A minibinder against a Cellvibrionales glycosyl transferase family 28 C-terminal domain-containing protein

A methionine on one of the target's helices meets two binder helices at once, in a site that mixes hydrophobic and charged side chains. The target is a glycosyl transferase family 28 C-terminal domain-containing protein from Cellvibrionales, and the binder has 63 residues and three helices. All structures and binding effects here come from computation, not experiment.

Target: MIFVSVGTQLPFERLIRSMDFWSEENPDKEVFAQVGKTDYTPCFMAFSEKLSPAEYTEKVNNADLIVSHVGMGTIITGLEHFKKMILMPRLAEMGEHRNDHQLGTAEKFSHIDSIVIVNSEYELKEAIDEHLSETRNNSVSTNVRTSPELINKLRDFIKTG

Starting binder: MYKEVVEILKALYELVKAGKRKEAEKLASDVLKEWRKNSGEEDAEFRLLSAIFDAVIKNWDDD

In silico complex, binder last:
Amino acid sequence: MIFVSVGTQLPFERLIRSMDFWSEENPDKEVFAQVGKTDYTPCFMAFSEKLSPAEYTEKVNNADLIVSHVGMGTIITGLEHFKKMILMPRLAEMGEHRNDHQLGTAEKFSHIDSIVIVNSEYELKEAIDEHLSETRNNSVSTNVRTSPELINKLRDFIKTG
Amino acid sequence: MYKEVVEILKALYELVKAGKRKEAEKLASDVLKEWRKNSGEEDAEFRLLSAIFDAVIKNWDDD
């Protein structure tokens, strides 16, 4: 299942439309979208305006892929649950946010292996298709270690671009 | 697994969300000091980790 979320504060029609169009082209793929308040009604994917915190966590747990805006709560929750994320930054010039803080956040987190930053419907489609074509035994490495091993894990967590 | 790194990021996020920004900054500083102590220098990875911690603290409310 692909879980799409945009938060509850601001609409993100550009992302929601992009995922609805992708879902039309991929009817065998289950997509659920938390769409917030929006004038756009999805035609090809399941959706809800809001999710409770428990519902949100359940969707994250069941997701094979998360597609979202570049929200800090989304990023941390997805990382906590070892999920691949494709994130589209909101743009102030398109009226999607008051500022361009999500672009700055995207740049910082783009170096994390489980995070892909996309800026258009075309890039989003390519990123999803690439994810679906990949065969991996696990989403991320899973080991808890001591302090020196923490430093090594921080290096593994971060890649230089 | 990167659980310890994710736990650090989550702790920073929850602290700043609770209005405890100074506590979040201290945690970030302590982790970065440990990184430098074990690596012996400030390399590109240190700078990126510092930038990620800073982004969590400053941009936590962009949800």

That methionine, M72, touches binder Y13 and V56. The binder's first helix lies along target I76, L79 and E80, its second reaches L154, and its third crosses the stretch from H101 to I112. Residues numbered above 63, along with Q9, are the target's. Each design mutates the template, meaning the best binder so far.

1. E45→D shortens a third-helix residue that has no stable target contact. What it does is reduce predicted binding. D45 makes no lasting contact either, but the binder shifts and N59 leaves target H101. The local contacts don't explain why.

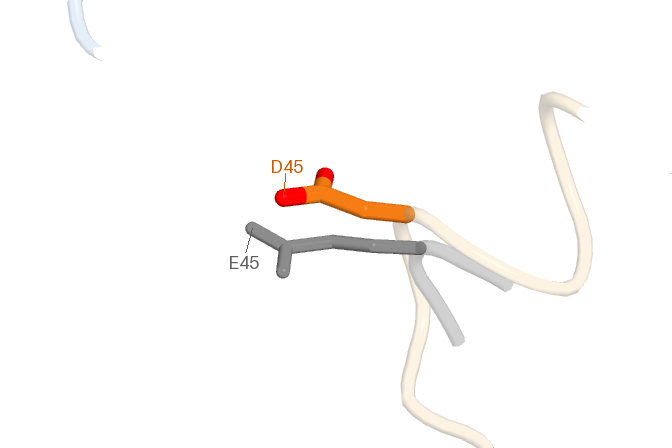
E45→D with the old binder overlaid on the new pose, old side chain gray and new orange; target residues, blue elsewhere, are too distant to appear. Dashes in these pictures mark polar contacts in a single prediction; the text follows the consensus of the predictions, so the two can differ.

2. A44→P alters the neighboring position, also free of steady contact. Predicted affinity rises, and this becomes the template. P44 stays off the interface, while binder D54 gains a salt bridge to target K108. Proline may help position the third helix by restricting its backbone.

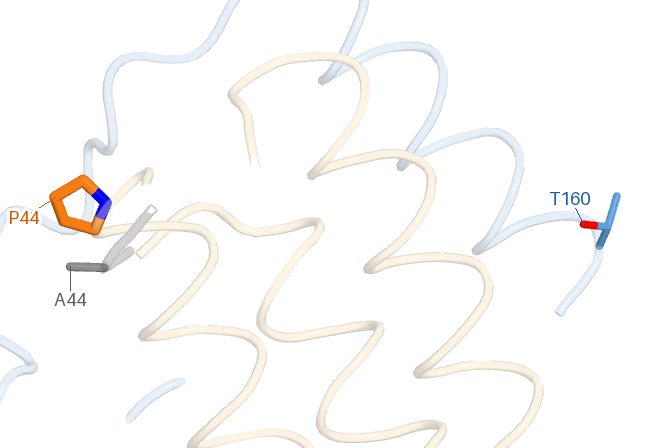
A44→P, with target T160.

3. W35→T removes a second-helix ring resting on target T146, L150 and L154, and E45→K reverses a charge that now grazes V144. The pair is predicted to underperform the template badly. The binder shifts, with K45 against target F157 and T35 just brushing it. Lost hydrophobic burial is plausible, but either mutation could be responsible.

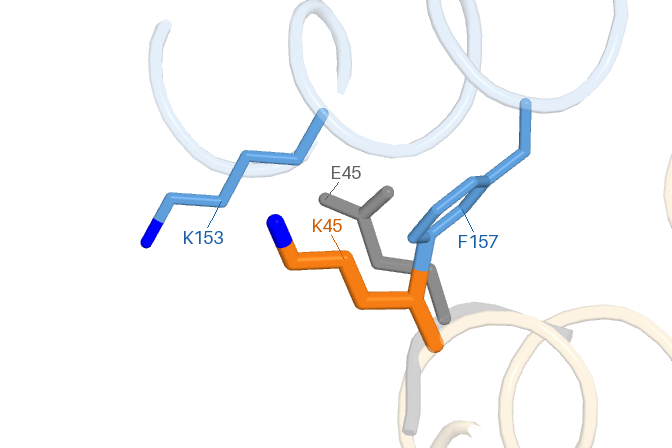
E45→K with target K153 and F157, the old binder overlaid on the new pose.

4. V56→Y enlarges a third-helix side chain seated against target M72. The computed verdict is a large loss. No reliable binding mode emerges, perhaps because the ring cannot fit where valine does.

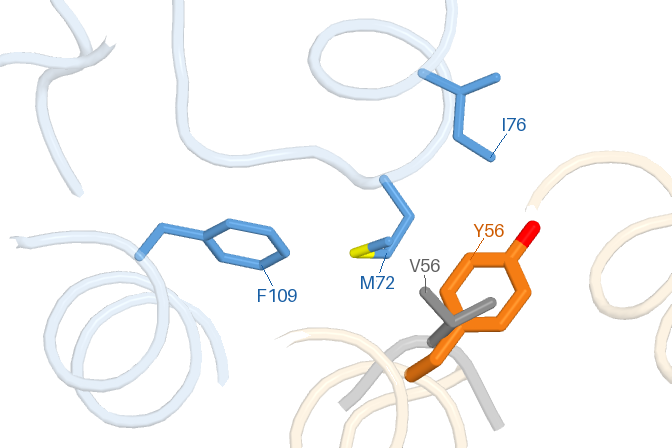
V56→Y, with target M72, I76 and F109.

5. L9→I changes a first-helix residue skimming target I76 and L79, and D62→S a tail residue that touches H101 and hydrogen-bonds through its backbone to Q102. Together they strongly disfavor modelled binding. The binder's placement becomes uncertain, and the two effects cannot be separated.

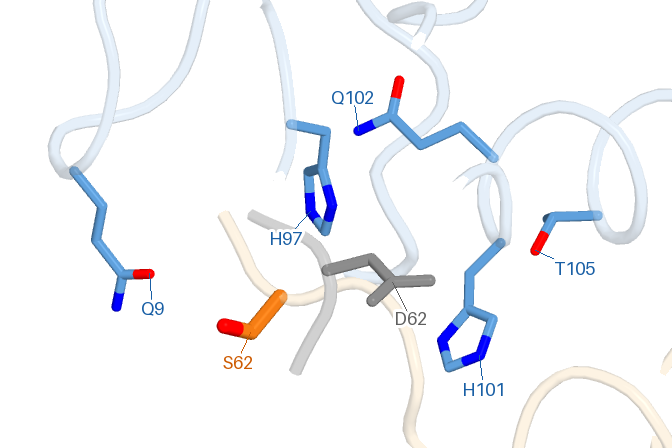
D62→S, with target H97, H101 and Q102.

6. I52→N makes a third-helix contact with target F109 polar. Predicted affinity is roughly maintained, and the template stays. N52 still meets F109, binder M1 and I8 gain hydrophobic contacts, and D62 loses its bond to Q102. These changes may offset one another.

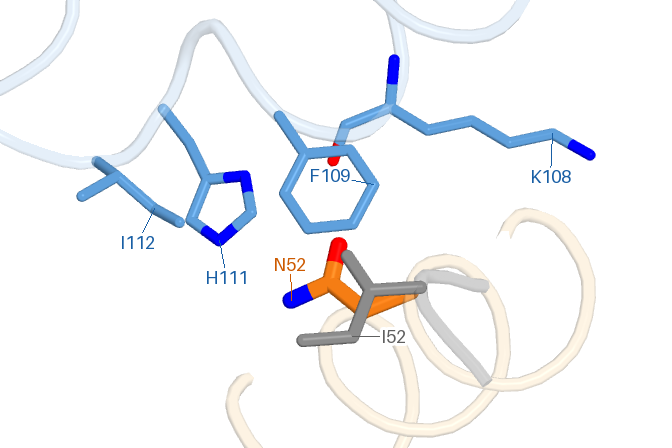
I52→N, with target F109, H111 and I112.

7. E45→Y puts a ring where glutamate grazes target V144. The effect is to cut predicted binding sharply. Y45 lies against T142 and V144, but binder D62 lets go of H101 and Q102. Added contacts evidently need not help, and the cause of so large a loss is unclear.

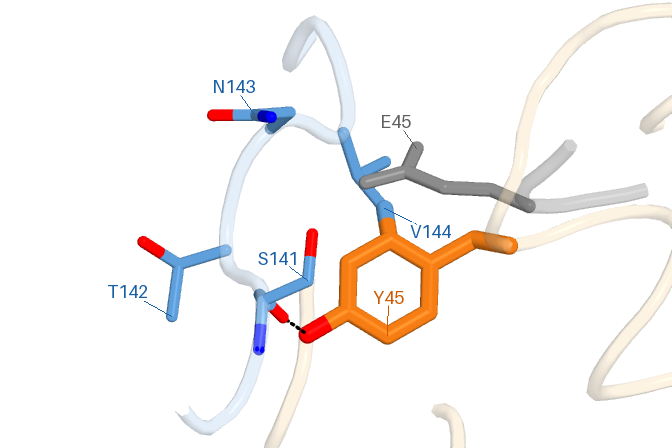
E45→Y with target T142 and V144, the old binder overlaid on the new pose.

8. E4→D shortens a first-helix residue that lies across target L154, R155 and I158 and forms a salt bridge with R155. Predicted affinity falls steeply. D4 only brushes I158, and the binder's D54 bridge also goes. Aspartate probably lacks the reach to pair with R155.

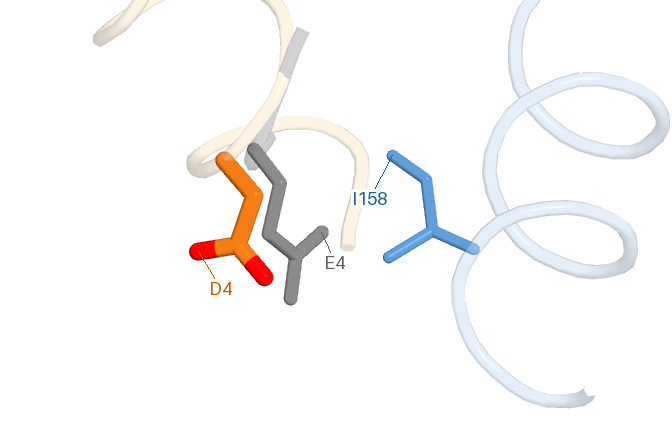
E4→D with target I158, the old binder overlaid on the new pose.

9. K10→H replaces a first-helix lysine that rests on target I76 and pairs with E80. This design is predicted to trail the template by far. It finds no dependable pose; a shorter, mostly neutral histidine would presumably give up the salt bridge.

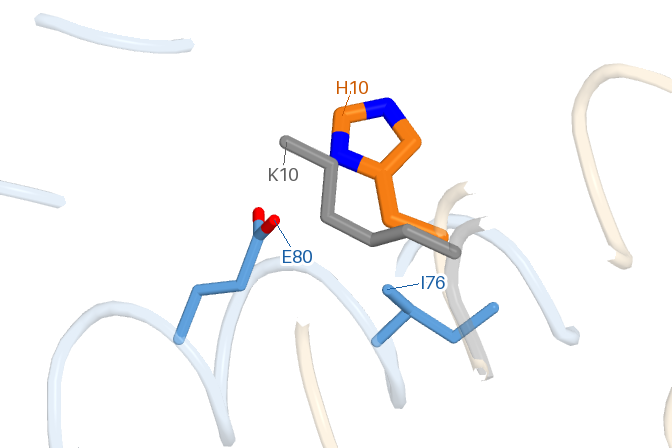
K10→H, with target I76 and E80.

10. Y13→I removes the first-helix ring covering target M72, G73 and I76. The prediction is a heavy loss. The complex is no longer well defined, suggesting that a compact, branched side chain cannot replace the ring's broad face.

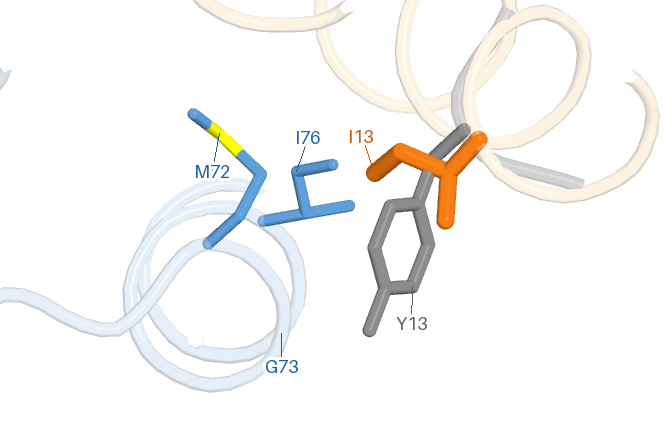
Y13→I overlaid on the earlier pose, with target M72, G73 and I76.

11. E4→R reverses the charge paired with target R155, while D54→E lengthens the third-helix partner of K108. The combination disfavors predicted binding. The binder shifts, R4 settles on target F157, and neither salt bridge survives. Repulsion from R155 may contribute, though neither mutation is isolated.

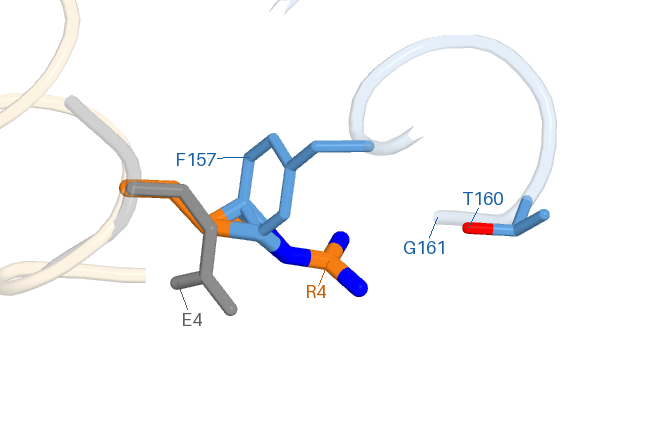
E4→R with target F157, T160 and G161, the old binder overlaid on the new pose.

12. E34→Q neutralizes a second-helix residue against target K153 and F157, and A55→Y enlarges a third-helix residue lightly touching M72, K108 and F109. Computed affinity decreases greatly. No convincing pose remains, which could reflect crowding at 55, lost charge at 34, or both.

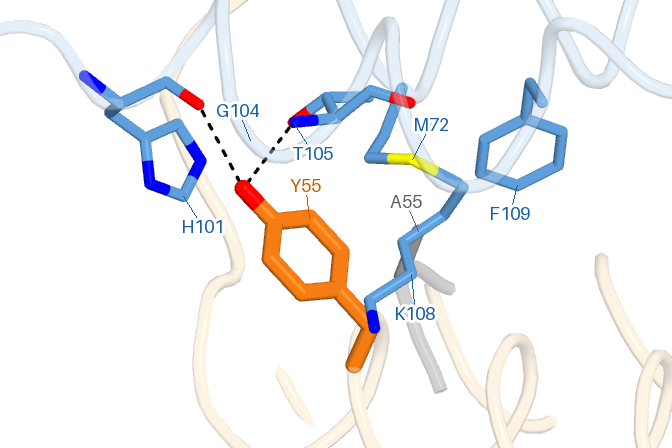
A55→Y, with target M72, K108 and F109.

13. K10→E reverses the charge facing target E80. This greatly weakens predicted binding. Again the binder cannot be placed reliably. Like charges would repel, and the histidine result also suggests that position 10 needs a long, positive side chain.

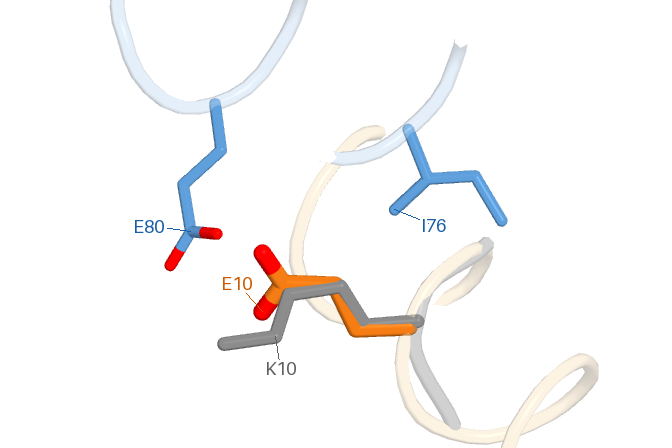
K10→E overlaid on the earlier pose, with target I76 and E80.

14. E34→R makes the residue against target K153 and F157 positive. Modelled affinity falls. R34 keeps F157 and hydrogen-bonds to T160, but leaves K153, and binder D54 loses its bridge. An acid probably suits the neighboring lysine better.

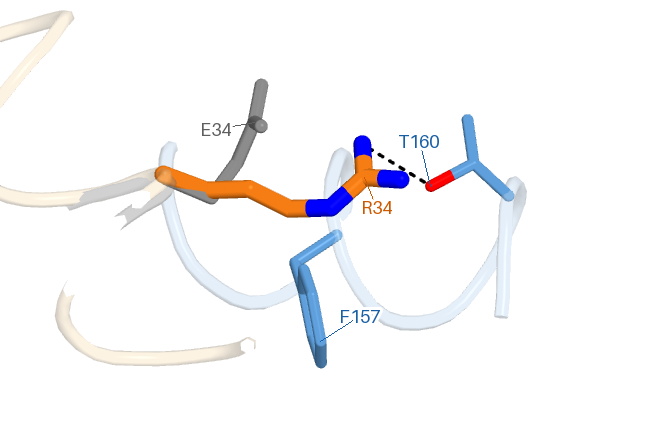
E34→R with target F157 and T160, the old binder overlaid on the new pose.

15. L49→I changes a third-helix residue now without steady target contact, and I52→M changes the one on F109. The pair is predicted to outperform the template and is carried forward. I49 stays clear, M52 spans target F109 and I112, and binder M1 gains L154, although D62 releases H101 and Q102. Flexible methionine may fit this hydrophobic patch better, but I49 could matter too.

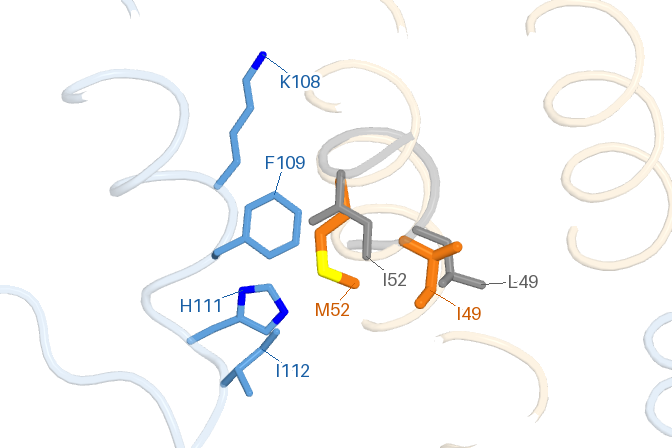
I52→M and L49→I, with target F109, H111 and I112.

16. L48→A trims a third-helix contact with target H111. The computed verdict is about neutral, so leucine stays. Alanine still reaches H111, while binder M1 and Y2 change partners. Bulk seems dispensable here.

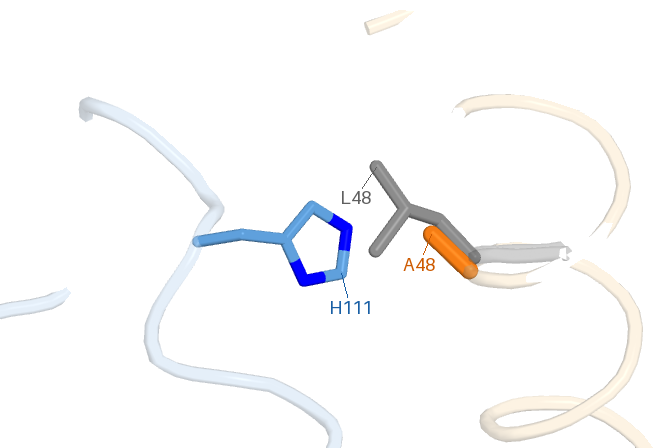
L48→A, with target H111.

17. V56→A shrinks the contact with target M72, and D61→N neutralizes a tail residue grazing Q9 and H97. Together they work against predicted binding. A56 scarcely reaches M72, N61 only skims Q9, and binder A55 and D63 lose interactions while D62 regains its own. Looser packing at M72 is a likely cause, though N61 may contribute.

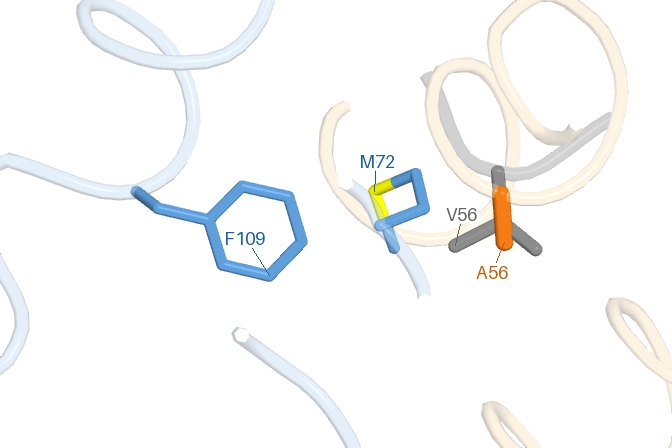
V56→A, with target M72 and F109.

18. N59→Y replaces a third-helix residue that touches target H101 and hydrogen-bonds to T105. Predicted affinity increases, making this the template. Y59 lies across H101, G104 and T105, and binder D62 recovers its bond to Q102, though E34 leaves F157. Glycine's lack of a side chain probably leaves a shelf where ring packing outweighs the lost hydrogen bond.

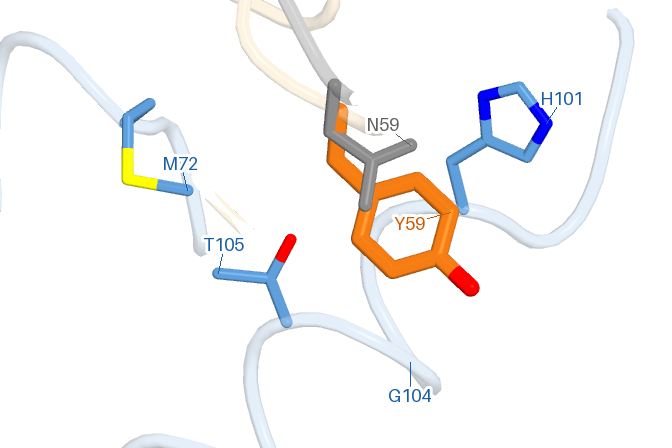
N59→Y, with target H101, G104 and T105.

19. D30→P places proline in the second helix, where aspartate meets target F157. What this does is reduce expected binding severely. P30 keeps F157, but binder E4, E7 and L48 lose contacts with L154, I158 and H111, respectively. Proline probably distorts this helix and disturbs the others.

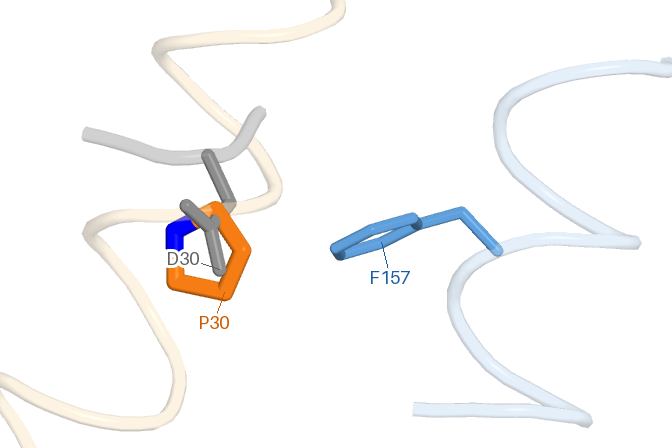
D30→P, with target F157.

The best overall is design 18, which carries A44→P, L49→I, I52→M and N59→Y. It is predicted to bind far better than the starting binder, with a confidently modelled interface.

Final binder: MYKEVVEILKALYELVKAGKRKEAEKLASDVLKEWRKNSGEEDPEFRLISAMFDAVIKYWDDD

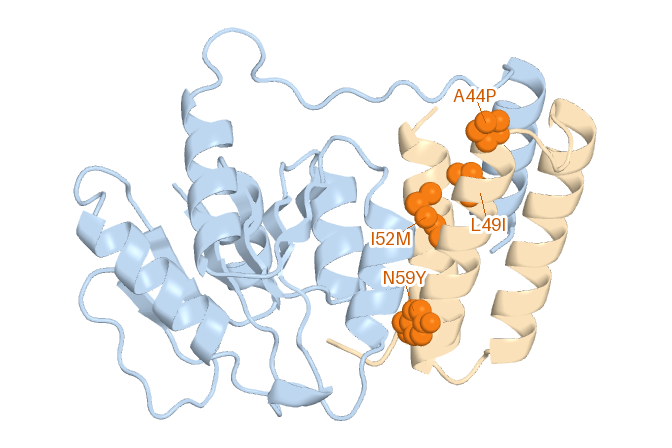
The final complex, target pale blue and binder pale orange, with side chains that differ from the start as orange spheres.

The predictions favor a first helix with long, complementary charges, E4 for target R155 and K10 for target E80. They also favor aromatic rings over the target's helical glycines, Y13 at G73 and Y59 at G104. Target M72 seems best served by a valine-sized residue at 56. Methionine at 52 suits F109 and I112 in combination with I49, although asparagine is tolerated there, as is alanine at 48. On the second helix, the models support an acid at 34 beside target K153 and, less certainly, tryptophan at 35 over L150 and L154.

Proline is favored at 44 but strongly disfavored at 30, and position 45 does best as glutamate despite its sparse contacts. The changes to avoid, on these predictions, are shortening or reversing the paired charges, removing the ring at 13, and introducing a ring at 56 or possibly 55.